User: The target is a putative quinol monooxygenase from unclassified Formosa, and the binder is an antibody Fv with heavy chain H: and light chain L:.
Target sequence: MKNQLSIIAKISAKAEHTEFVKDALLHLVKASRPDKGCINYNLLQDNTDKNSFVVYENWKDEAALDLHLNTAHFKAFMEKTEGMLSEFTVNKMTMIS
Starting design: VH: QVQLVQSGAEVKKPGSSVKVSCKASGGGSSIGVISWVRQAPGQGLEWMGWIYRRKGETNYAQKFQGRVIITADESSNTAYMELNSLKSEDTAVYYCAKNKLVPAFGTNGRKIGPMDIWGQGTMVTVSS VL: DIVLTQTPLSLPVSLGDQASISCRSSQSLLHSDGSNQLHWYLQKPGQSPKLLIYKASYRDSGVPDRFSGSGSGTDFTLKISRVEAEDLGVYFCSQGTEEYIFTFGAGTKLELK

Backbone model:
Amino acid sequence: MKNQLSIIAKISAKAEHTEFVKDALLHLVKASRPDKGCINYNLLQDNTDKNSFVVYENWKDEAALDLHLNTAHFKAFMEKTEGMLSEFTVNKMTMIS
Amino acid sequence: QVQLVQSGAEVKKPGSSVKVSCKASGGGSSIGVISWVRQAPGQGLEWMGWIYRRKGETNYAQKFQGRVIITADESSNTAYMELNSLKSEDTAVYYCAKNKLVPAFGTNGRKIGPMDIWGQGTMVTVSS
Amino acid sequence: DIVLTQTPLSLPVSLGDQASISCRSSQSLLHSDGSNQLHWYLQKPGQSPKLLIYKASYRDSGVPDRFSGSGSGTDFTLKISRVEAEDLGVYFCSQGTEEYIFTFGAGTKLELK
Repeated sequence: MKNQLSIIAKISAKAEHTEFVKDALLHLVKASRPDKGCINYNLLQDNTDKNSFVVYENWKDEAALDLHLNTAHFKAFMEKTEGMLSEFTVNKMTMIS
Repeated sequence: QVQLVQSGAEVKKPGSSVKVSCKASGGGSSIGVISWVRQAPGQGLEWMGWIYRRKGETNYAQKFQGRVIITADESSNTAYMELNSLKSEDTAVYYCAKNKLVPAFGTNGRKIGPMDIWGQGTMVTVSS
Repeated sequence: DIVLTQTPLSLPVSLGDQASISCRSSQSLLHSDGSNQLHWYLQKPGQSPKLLIYKASYRDSGVPDRFSGSGSGTDFTLKISRVEAEDLGVYFCSQGTEEYIFTFGAGTKLELK
């Protein structure tokens, strides 16, 4: 756990693109779970704002995250959702409990 | 697999204009960000500007500001670069290239990255 | 205005040699997210440029592992562990920091001695 890396990605779709973005995120999750060093990869949708999503990821280390960011499925997500998001923040975090 | 195919070579007189096209095909059809880069014979690479198609936003190198116009046509998946008031020093191969969208951390999870797919180049010769 | 200075401008080699090319930036290329916005391209004779390395150290798809990039801030290096004939050409470093204005170094010609 001492080298483990957590990611919180906060993703809000523009209202007219929410179903497309949700589908793209579901495909990304399915493709990313087998990536080397992926501990888990979870998609959450806000109960109140249906346009708002969180991706919670845990990686063995920074090298595992770097490999994931260079996969074809991650690159495809970046290209397909271009211009469709009102928020896309990504924070690296350390699990402290 | 995106491919970028450019229009053919052109010979122009000083003072005229040239408009080079760059058509994207394959691998989906969406063009995100297209840059234009030129290379004079025997010289290095010189970035001219980019267009961010979905936003309609352009950004130009200061050297070309006021002479270059970069546009895109969504229906034909084609970008264009127009260079006005041509001089002999504008003789060069003109490339279009698609910029990679790369991950970023913090308040913006993506940014405009390097040019990963290049067109074949278009020779523009400016002579009397 | 970010200026990239490449050294050497010409690098004669024998096949099988190790090669090392330097790129120095007039300003830090470290992005606010901690990544270095320095990229490497190869232009083979008669061809369009091809991306080799992005963000200082990441190989683009299909790039052989004999190519490696390193460095941070203002000083960057591209290494070729064993030069092959297909590696000959001109190498350019490039930057595109937070303002998304791209510039190139002058190039380093890798050529047979």
Every structure and every effect on binding discussed here is a computer prediction; none has been measured in a laboratory. The first round makes H:V102Q, in CDR-H3. How does it fare against the starting template?

Reply: H:V102Q is predicted to be strongly beneficial, so it joins the template. Numbering here simply runs along each chain as shown. V102 only grazes target M78, while Q102 lies against target L69. Nearby, H:K100 gains an H-bond to target N70, and H:P103 adds packing against target F88 and V90. There are losses too: H:R54 gives up its salt bridge with target E82, H:L101 its packing there, and L:Y58 its H-bond to target D66. A plausible reading is that the better-packed centre of CDR-H3 outweighs these.

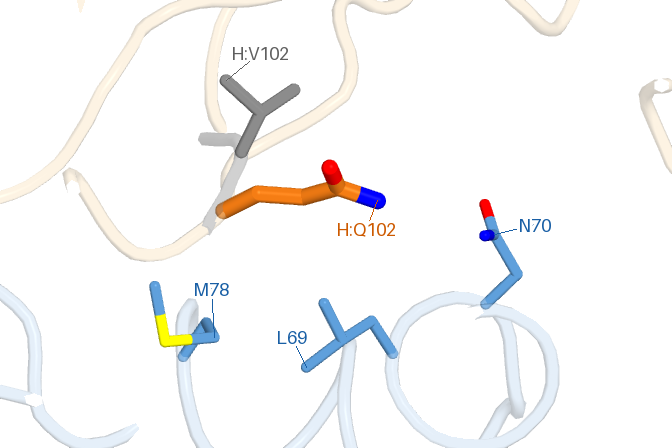
H:V102Q in close-up, with the old side chain gray, the new one orange, and target residues L69, N70 and M78 blue. The close-ups each come from a single predicted structure, whose polar contacts are dashed; only those that persist from model to model count as bonds in the text.

User: The next round puts a large, charged side chain where there was none: H:G106R, also in CDR-H3. What happens?

Reply: This one is computed to be unfavorable, and the template keeps G106. The glycine pairs with target V90 through a backbone-to-backbone H-bond, and R106 still makes that same bond. The long side chain adds no target contact of its own. The listed contacts therefore don't explain the drop; the cost of fitting a bulky side chain at this spot is one possibility.

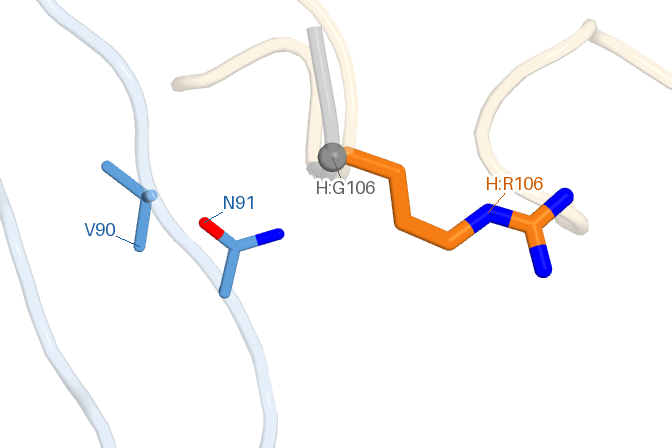
H:G106R beside target residues V90 and N91.

User: H:R110F swaps a charged CDR-H3 residue for an aromatic one. Does the template gain from it?

Reply: No, the mutation is predicted to be deleterious, and R110 stays. In the template, R110 does several jobs at once: it packs against target M78, E82 and F88, H-bonds to target T81 and to the backbone of M78, and forms a salt bridge with E82. F110 keeps the greasy part, lying against M78 and F88, but loses both H-bonds and the salt bridge. The likely reason is that a phenylalanine side chain cannot replace that polar and charged bonding.

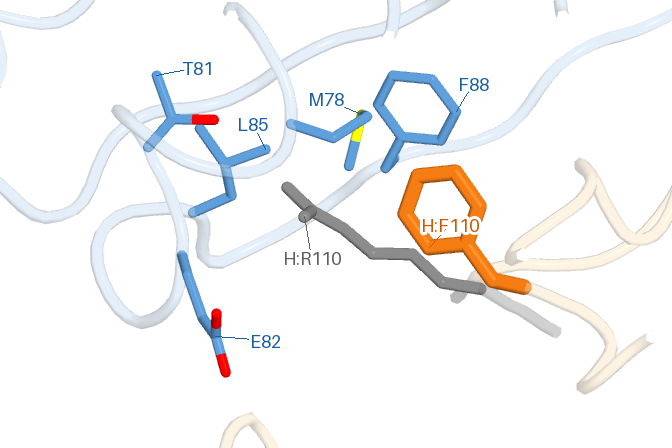
H:R110F near target residues M78, T81, E82, L85 and F88.

User: H:K98E reverses a charge in CDR-H3. What is the effect?

Reply: H:K98E is predicted to be neutral, about level with the template, which is left unchanged. K98 forms a salt bridge with target E79. E98 has no lasting contact with the target, as expected when one acid faces another. Losing a salt bridge might be expected to hurt, and the contacts don't show why it doesn't. The prediction suggests that this particular bridge adds little.

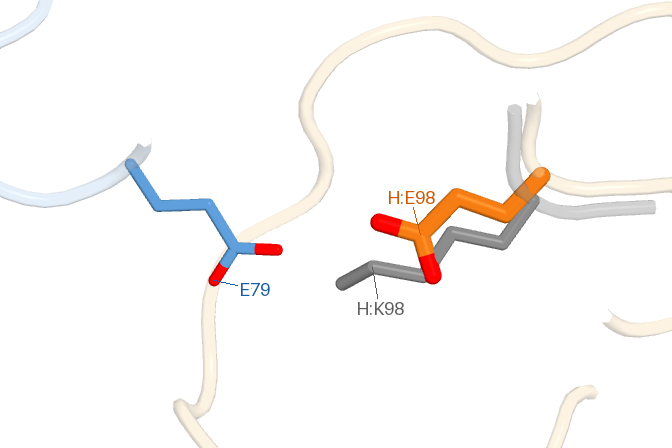
H:K98E and the target residue it faces, E79.

User: Now H:R54K, in CDR-H2, which trades one positively charged side chain for another. Better or worse?

Reply: Neither: the change is computed to be neutral, and R54 remains in the template. R54 lies against target E82, and K54 does the same. Both side chains are long and positively charged, so either should suit an acidic neighbour, which fits the level result.

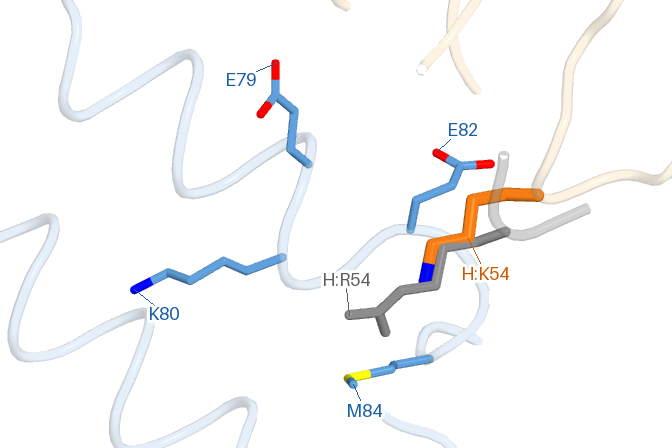
H:R54K with target residues E79, K80, E82 and M84.

User: The same position is tried with a greasy side chain, H:R54L. How does that compare?

Reply: It is predicted to be strongly deleterious, so the template stands. L54 hardly meets target E82, and the modelled pose shifts. In the new pose H:L101 packs against E82 and L:Y58 H-bonds to target D66, but H:S30 loses its packing on target E79, H:K100 its H-bond to N70, and H:P103 its packing on F88. Leucine is uncharged and offers an acid no polar partner, which probably accounts for at least part of the fall.

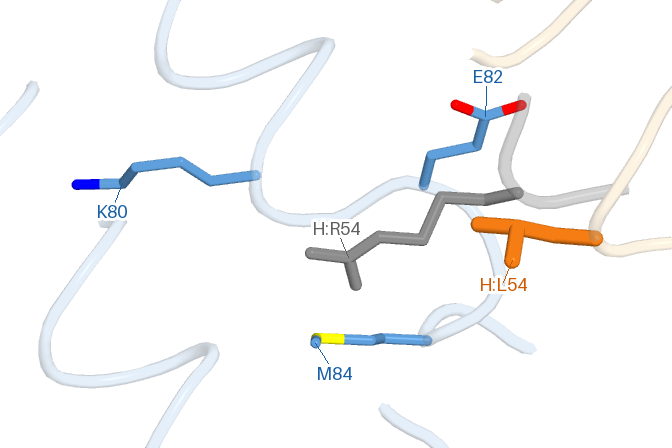
H:R54L near target residues K80, E82 and M84.

User: What about an aromatic residue with a hydroxyl group there, H:R54Y?

Reply: H:R54Y is computed to be unfavorable, though by less than leucine, and is not carried forward. The pose shifts again, and Y54 ends up somewhere new: it packs against target S86, E87 and F88 and H-bonds to the backbone of F88. Around it, H:K98 switches its salt bridge from E79 to E82, H:G32 gains a backbone H-bond to E82, and H:L101 packs there, while H:Y52 and H:S30 lose their packing on E82 and E79. Y54 makes plenty of contacts, then, but has no positive charge to offer E82, which may be why they don't compensate.

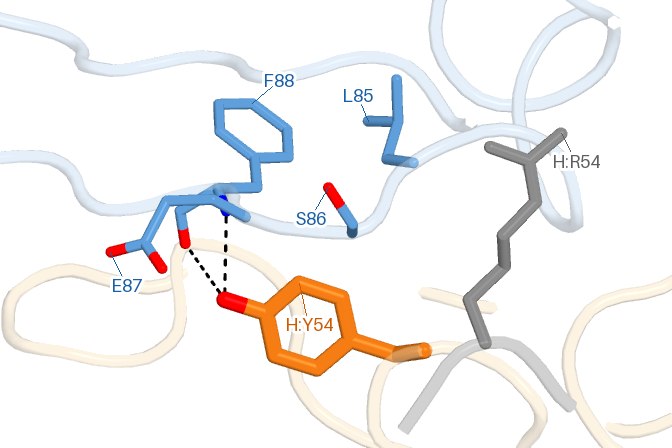
H:R54Y, with the old binder laid onto the new pose, near target residues L85, S86, E87 and F88.

User: Turning to the light chain, L:Y58W enlarges an aromatic residue in CDR-L2. What does it do?

Reply: The larger aromatic is predicted to be beneficial, and W58 enters the template alongside H:Q102. Y58 packs against target D66 alone, whereas W58 reaches across E62, A63 and D66 on the same helix. The gain plausibly comes from the wider ring system covering more of the helix surface.

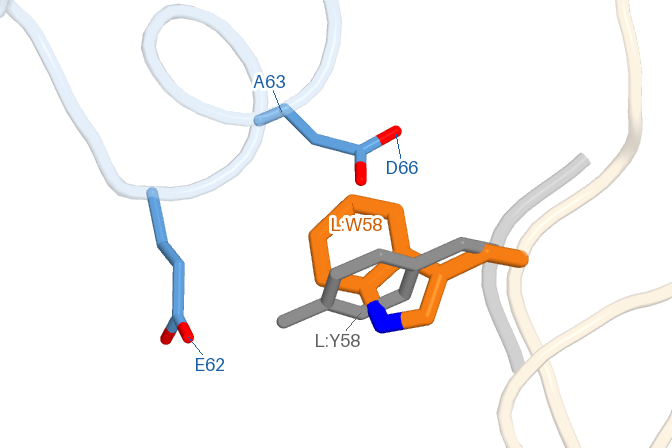
L:Y58W against target residues E62, A63 and D66.

User: With both mutations in place, H:S29F puts a large aromatic into CDR-H1. Does it find a use?

Reply: Apparently not, as it is computed to be strongly unfavorable, and S29 is kept. S29 only brushes target K80, and F29 only brushes target A76. H:Q102 also loses its packing on L69. The new ring is large and greasy yet gains no firm contact, so its bulk may be a burden here, but the contacts alone don't account for so large a drop.

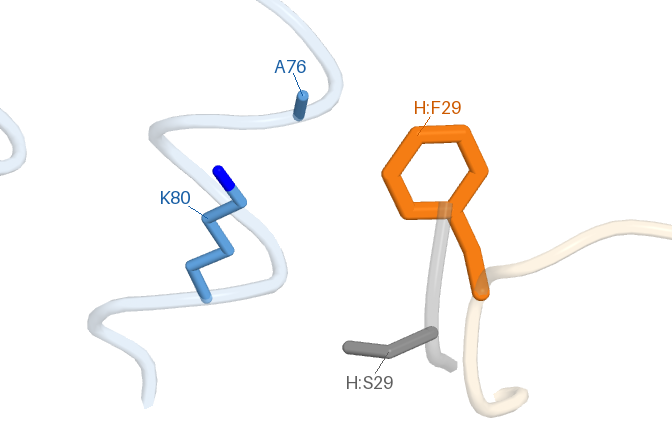
H:S29F near target residues A76 and K80.

User: One residue along, H:S30N makes a small polar swap in CDR-H1. What is the verdict?

Reply: It makes no real difference: H:S30N is predicted to be neutral, and the template keeps S30. The serine touches target E79 only lightly, while N30 gains an H-bond to the backbone of E79. That extra bond brings no predicted benefit, perhaps because it forms at the expense of bonds to water.

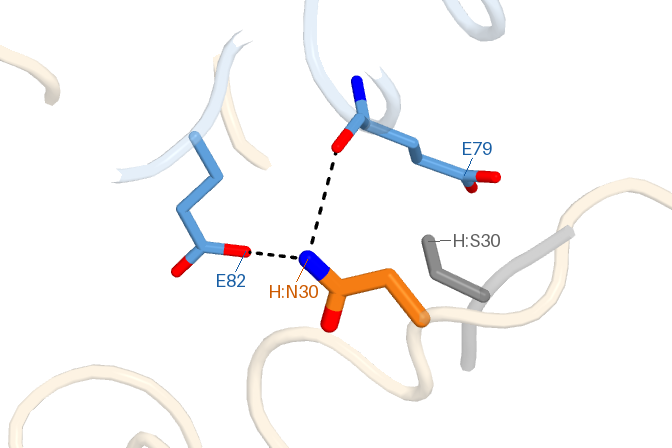
H:S30N beside target residues E79 and E82.

User: Back in CDR-H2, H:R54S offers a short polar side chain. Is that enough?

Reply: Serine is predicted to be deleterious here, so R54 stays. On paper it does well: S54 still packs against target E82 and even H-bonds to it. H:Q102, however, loses its packing on L69. Serine is short and neutral, so the likeliest loss is the positive charge beside an acid, which a single H-bond doesn't seem to replace.

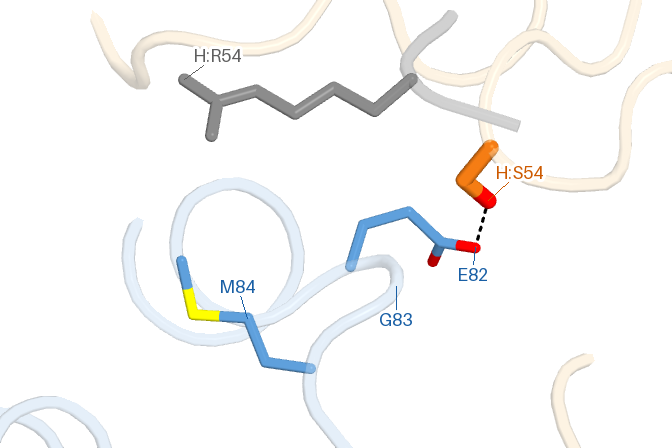
H:R54S with target residues E82, G83 and M84.

User: And asparagine, H:R54N, which is polar but a little longer?

Reply: H:R54N is computed to be strongly unfavorable and is dropped. N54 packs against target G83 instead of E82, H:Q102 again loses L69, and L:W58 loses its packing on E62. Like serine, asparagine is polar but uncharged, so the same inference applies: this position favors a positive charge facing E82. Why asparagine falls further than serine is less certain, though it does lose the contact with E82 that serine keeps.

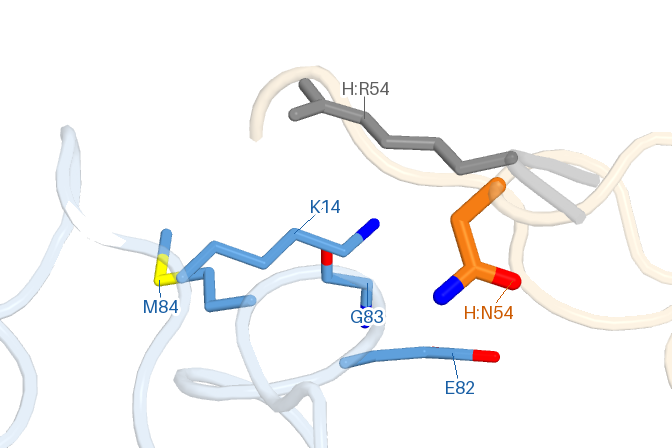
H:R54N, with the old binder laid onto the new pose, near target residues K14, E82, G83 and M84.

User: H:R110V returns to the CDR-H3 arginine, this time with a small greasy side chain. Does size change the result?

Reply: Valine is predicted to be deleterious, as phenylalanine was, and the template keeps R110. V110 still packs against target M78 and F88, but the H-bonds to T81 and to the backbone of M78 disappear, along with the salt bridge to E82. Nearby, H:Y52 loses its H-bond to E82 while the backbone of H:R54 gains one. Large or small, a greasy side chain keeps the packing and gives up the polar bonds, which probably explains both results.

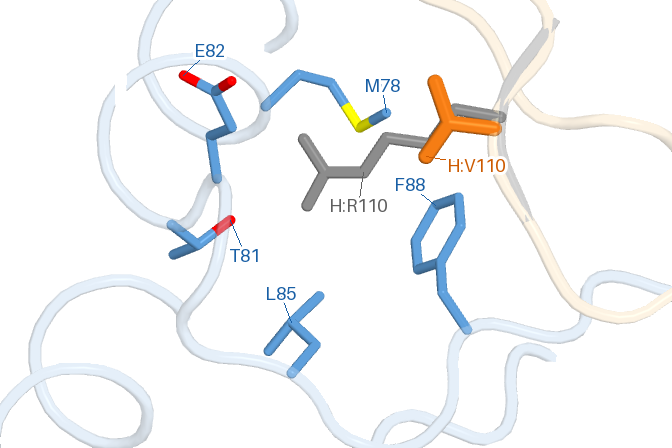
H:R110V near target residues M78, T81, E82, L85 and F88.

User: H:G109R places an arginine next door, again in CDR-H3. What follows?

Reply: The mutation is computed to be unfavorable, and G109 stays. The glycine shares a backbone-to-backbone H-bond with target F88; R109 loses it and only skims that residue. Its neighbours suffer too, with H:R110 losing its H-bond to T81 and its packing on F88, and H:P103 its packing on L69. A bulky side chain probably disturbs the close backbone pairing that glycine allows.

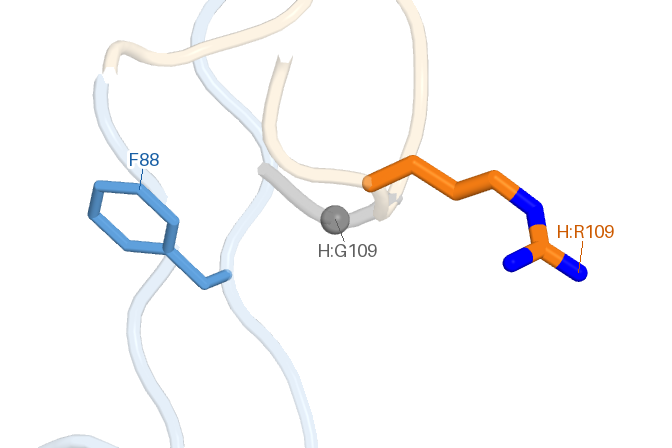
H:G109R and target residue F88.

User: H:Y52R, in CDR-H2, replaces an aromatic residue with a charged one near target E82. What is the outcome?

Reply: H:Y52R is predicted to be beneficial and is carried forward, joining H:Q102 and L:W58. Y52 packs against E82 and H-bonds to it; R52 keeps the packing and replaces the H-bond with a salt bridge. Opposite charges meeting is the likely source of the gain. H:Q102 loses its packing on L69 here as well, so that loss alone need not sink a design.

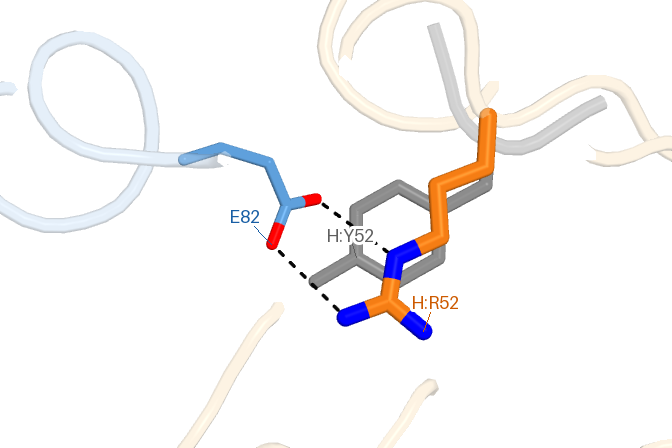
H:Y52R facing target residue E82.

User: On this updated template, H:N108V turns a polar CDR-H3 residue greasy. How does it rank?

Reply: Far lower: the change is predicted to be strongly deleterious, and N108 is retained. N108 packs against target E87 and H-bonds to the backbone of F88. V108 does neither, making only slight contact with F88 and T89. Valine's side chain cannot form H-bonds, so the lost bond to the target strand is a reasonable explanation.

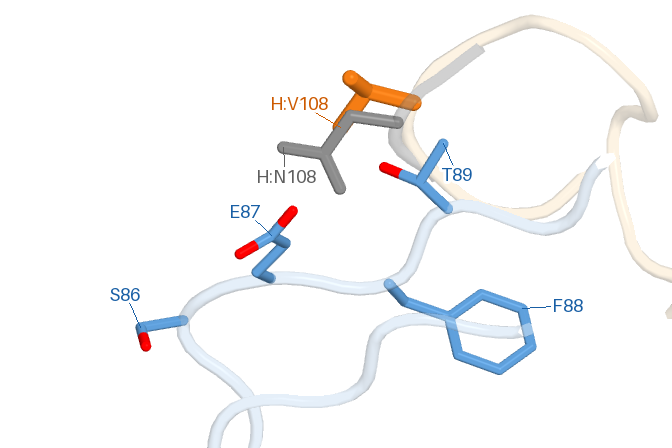
H:N108V near target residues S86, E87, F88 and T89.

User: H:F105L trades an aromatic CDR-H3 residue for a smaller greasy one. Does the pocket accept it?

Reply: Poorly, since H:F105L is computed to be strongly unfavorable, and the template keeps F105. The phenylalanine packs against target L65, L69, V90 and K92, bridging helix and strand. L105 keeps V90 and K92 but loses both leucines. It is still greasy, so the shortfall probably lies in its smaller size and missing ring.

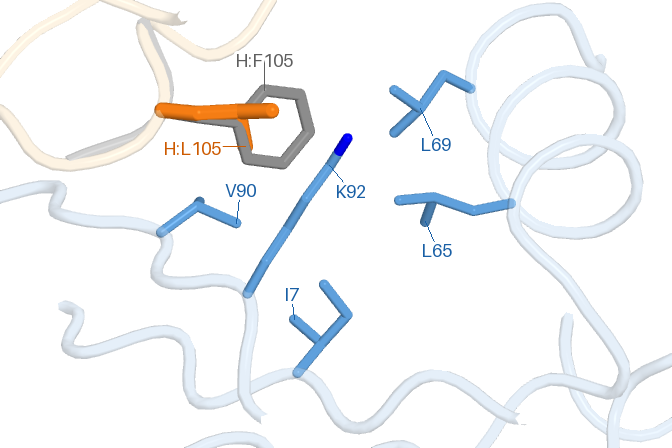
H:F105L among target residues I7, L65, L69, V90 and K92.

User: Which design ends up as the overall best?

Reply: The one carrying H:V102Q, L:Y58W and H:Y52R, which is predicted to be far better than the starting design.
Final design: VH: QVQLVQSGAEVKKPGSSVKVSCKASGGGSSIGVISWVRQAPGQGLEWMGWIRRRKGETNYAQKFQGRVIITADESSNTAYMELNSLKSEDTAVYYCAKNKLQPAFGTNGRKIGPMDIWGQGTMVTVSS VL: DIVLTQTPLSLPVSLGDQASISCRSSQSLLHSDGSNQLHWYLQKPGQSPKLLIYKASWRDSGVPDRFSGSGSGTDFTLKISRVEAEDLGVYFCSQGTEEYIFTFGAGTKLELK

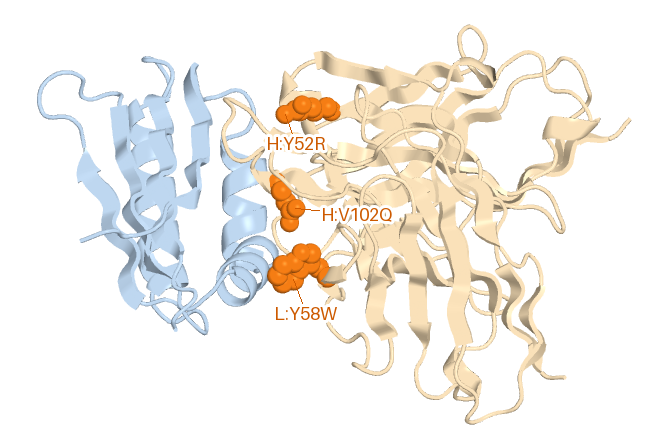
The whole final complex, with the target pale blue, the binder pale orange, and the side chains that differ from the start shown as orange spheres.

User: What, then, does this target want from a binder?

Reply: The predictions favor a CDR-H3 that fills the groove between helix and strand. Position H:105 needs a large aromatic against L65, L69, V90 and K92. H:108 favors a side chain that can H-bond to the strand, and asparagine does this where valine fails. G106 and G109 pair with the strand through their backbones, and arginine is unfavorable at either. H:110 favors arginine, whose packing, H-bonds and charge together outdo a purely greasy side chain.

Around target E82, positive charge is favored. At H:54, arginine and lysine rank level, while leucine, tyrosine, serine and asparagine all fall behind; at H:52, arginine beats tyrosine. On the light chain, a broad aromatic at L:58 suits the helix surface around E62, A63 and D66. Glutamine at H:102 helps greatly, but its own contact with L69 comes and goes, so the reason remains uncertain.

The things to avoid are greasy replacements for side chains that bond to the target, bulk at the two glycines, and a large aromatic at H:29. New contacts are no guarantee either: the extra H-bond at H:30 changes nothing, and losing the salt bridge at H:98 costs nothing in the predictions.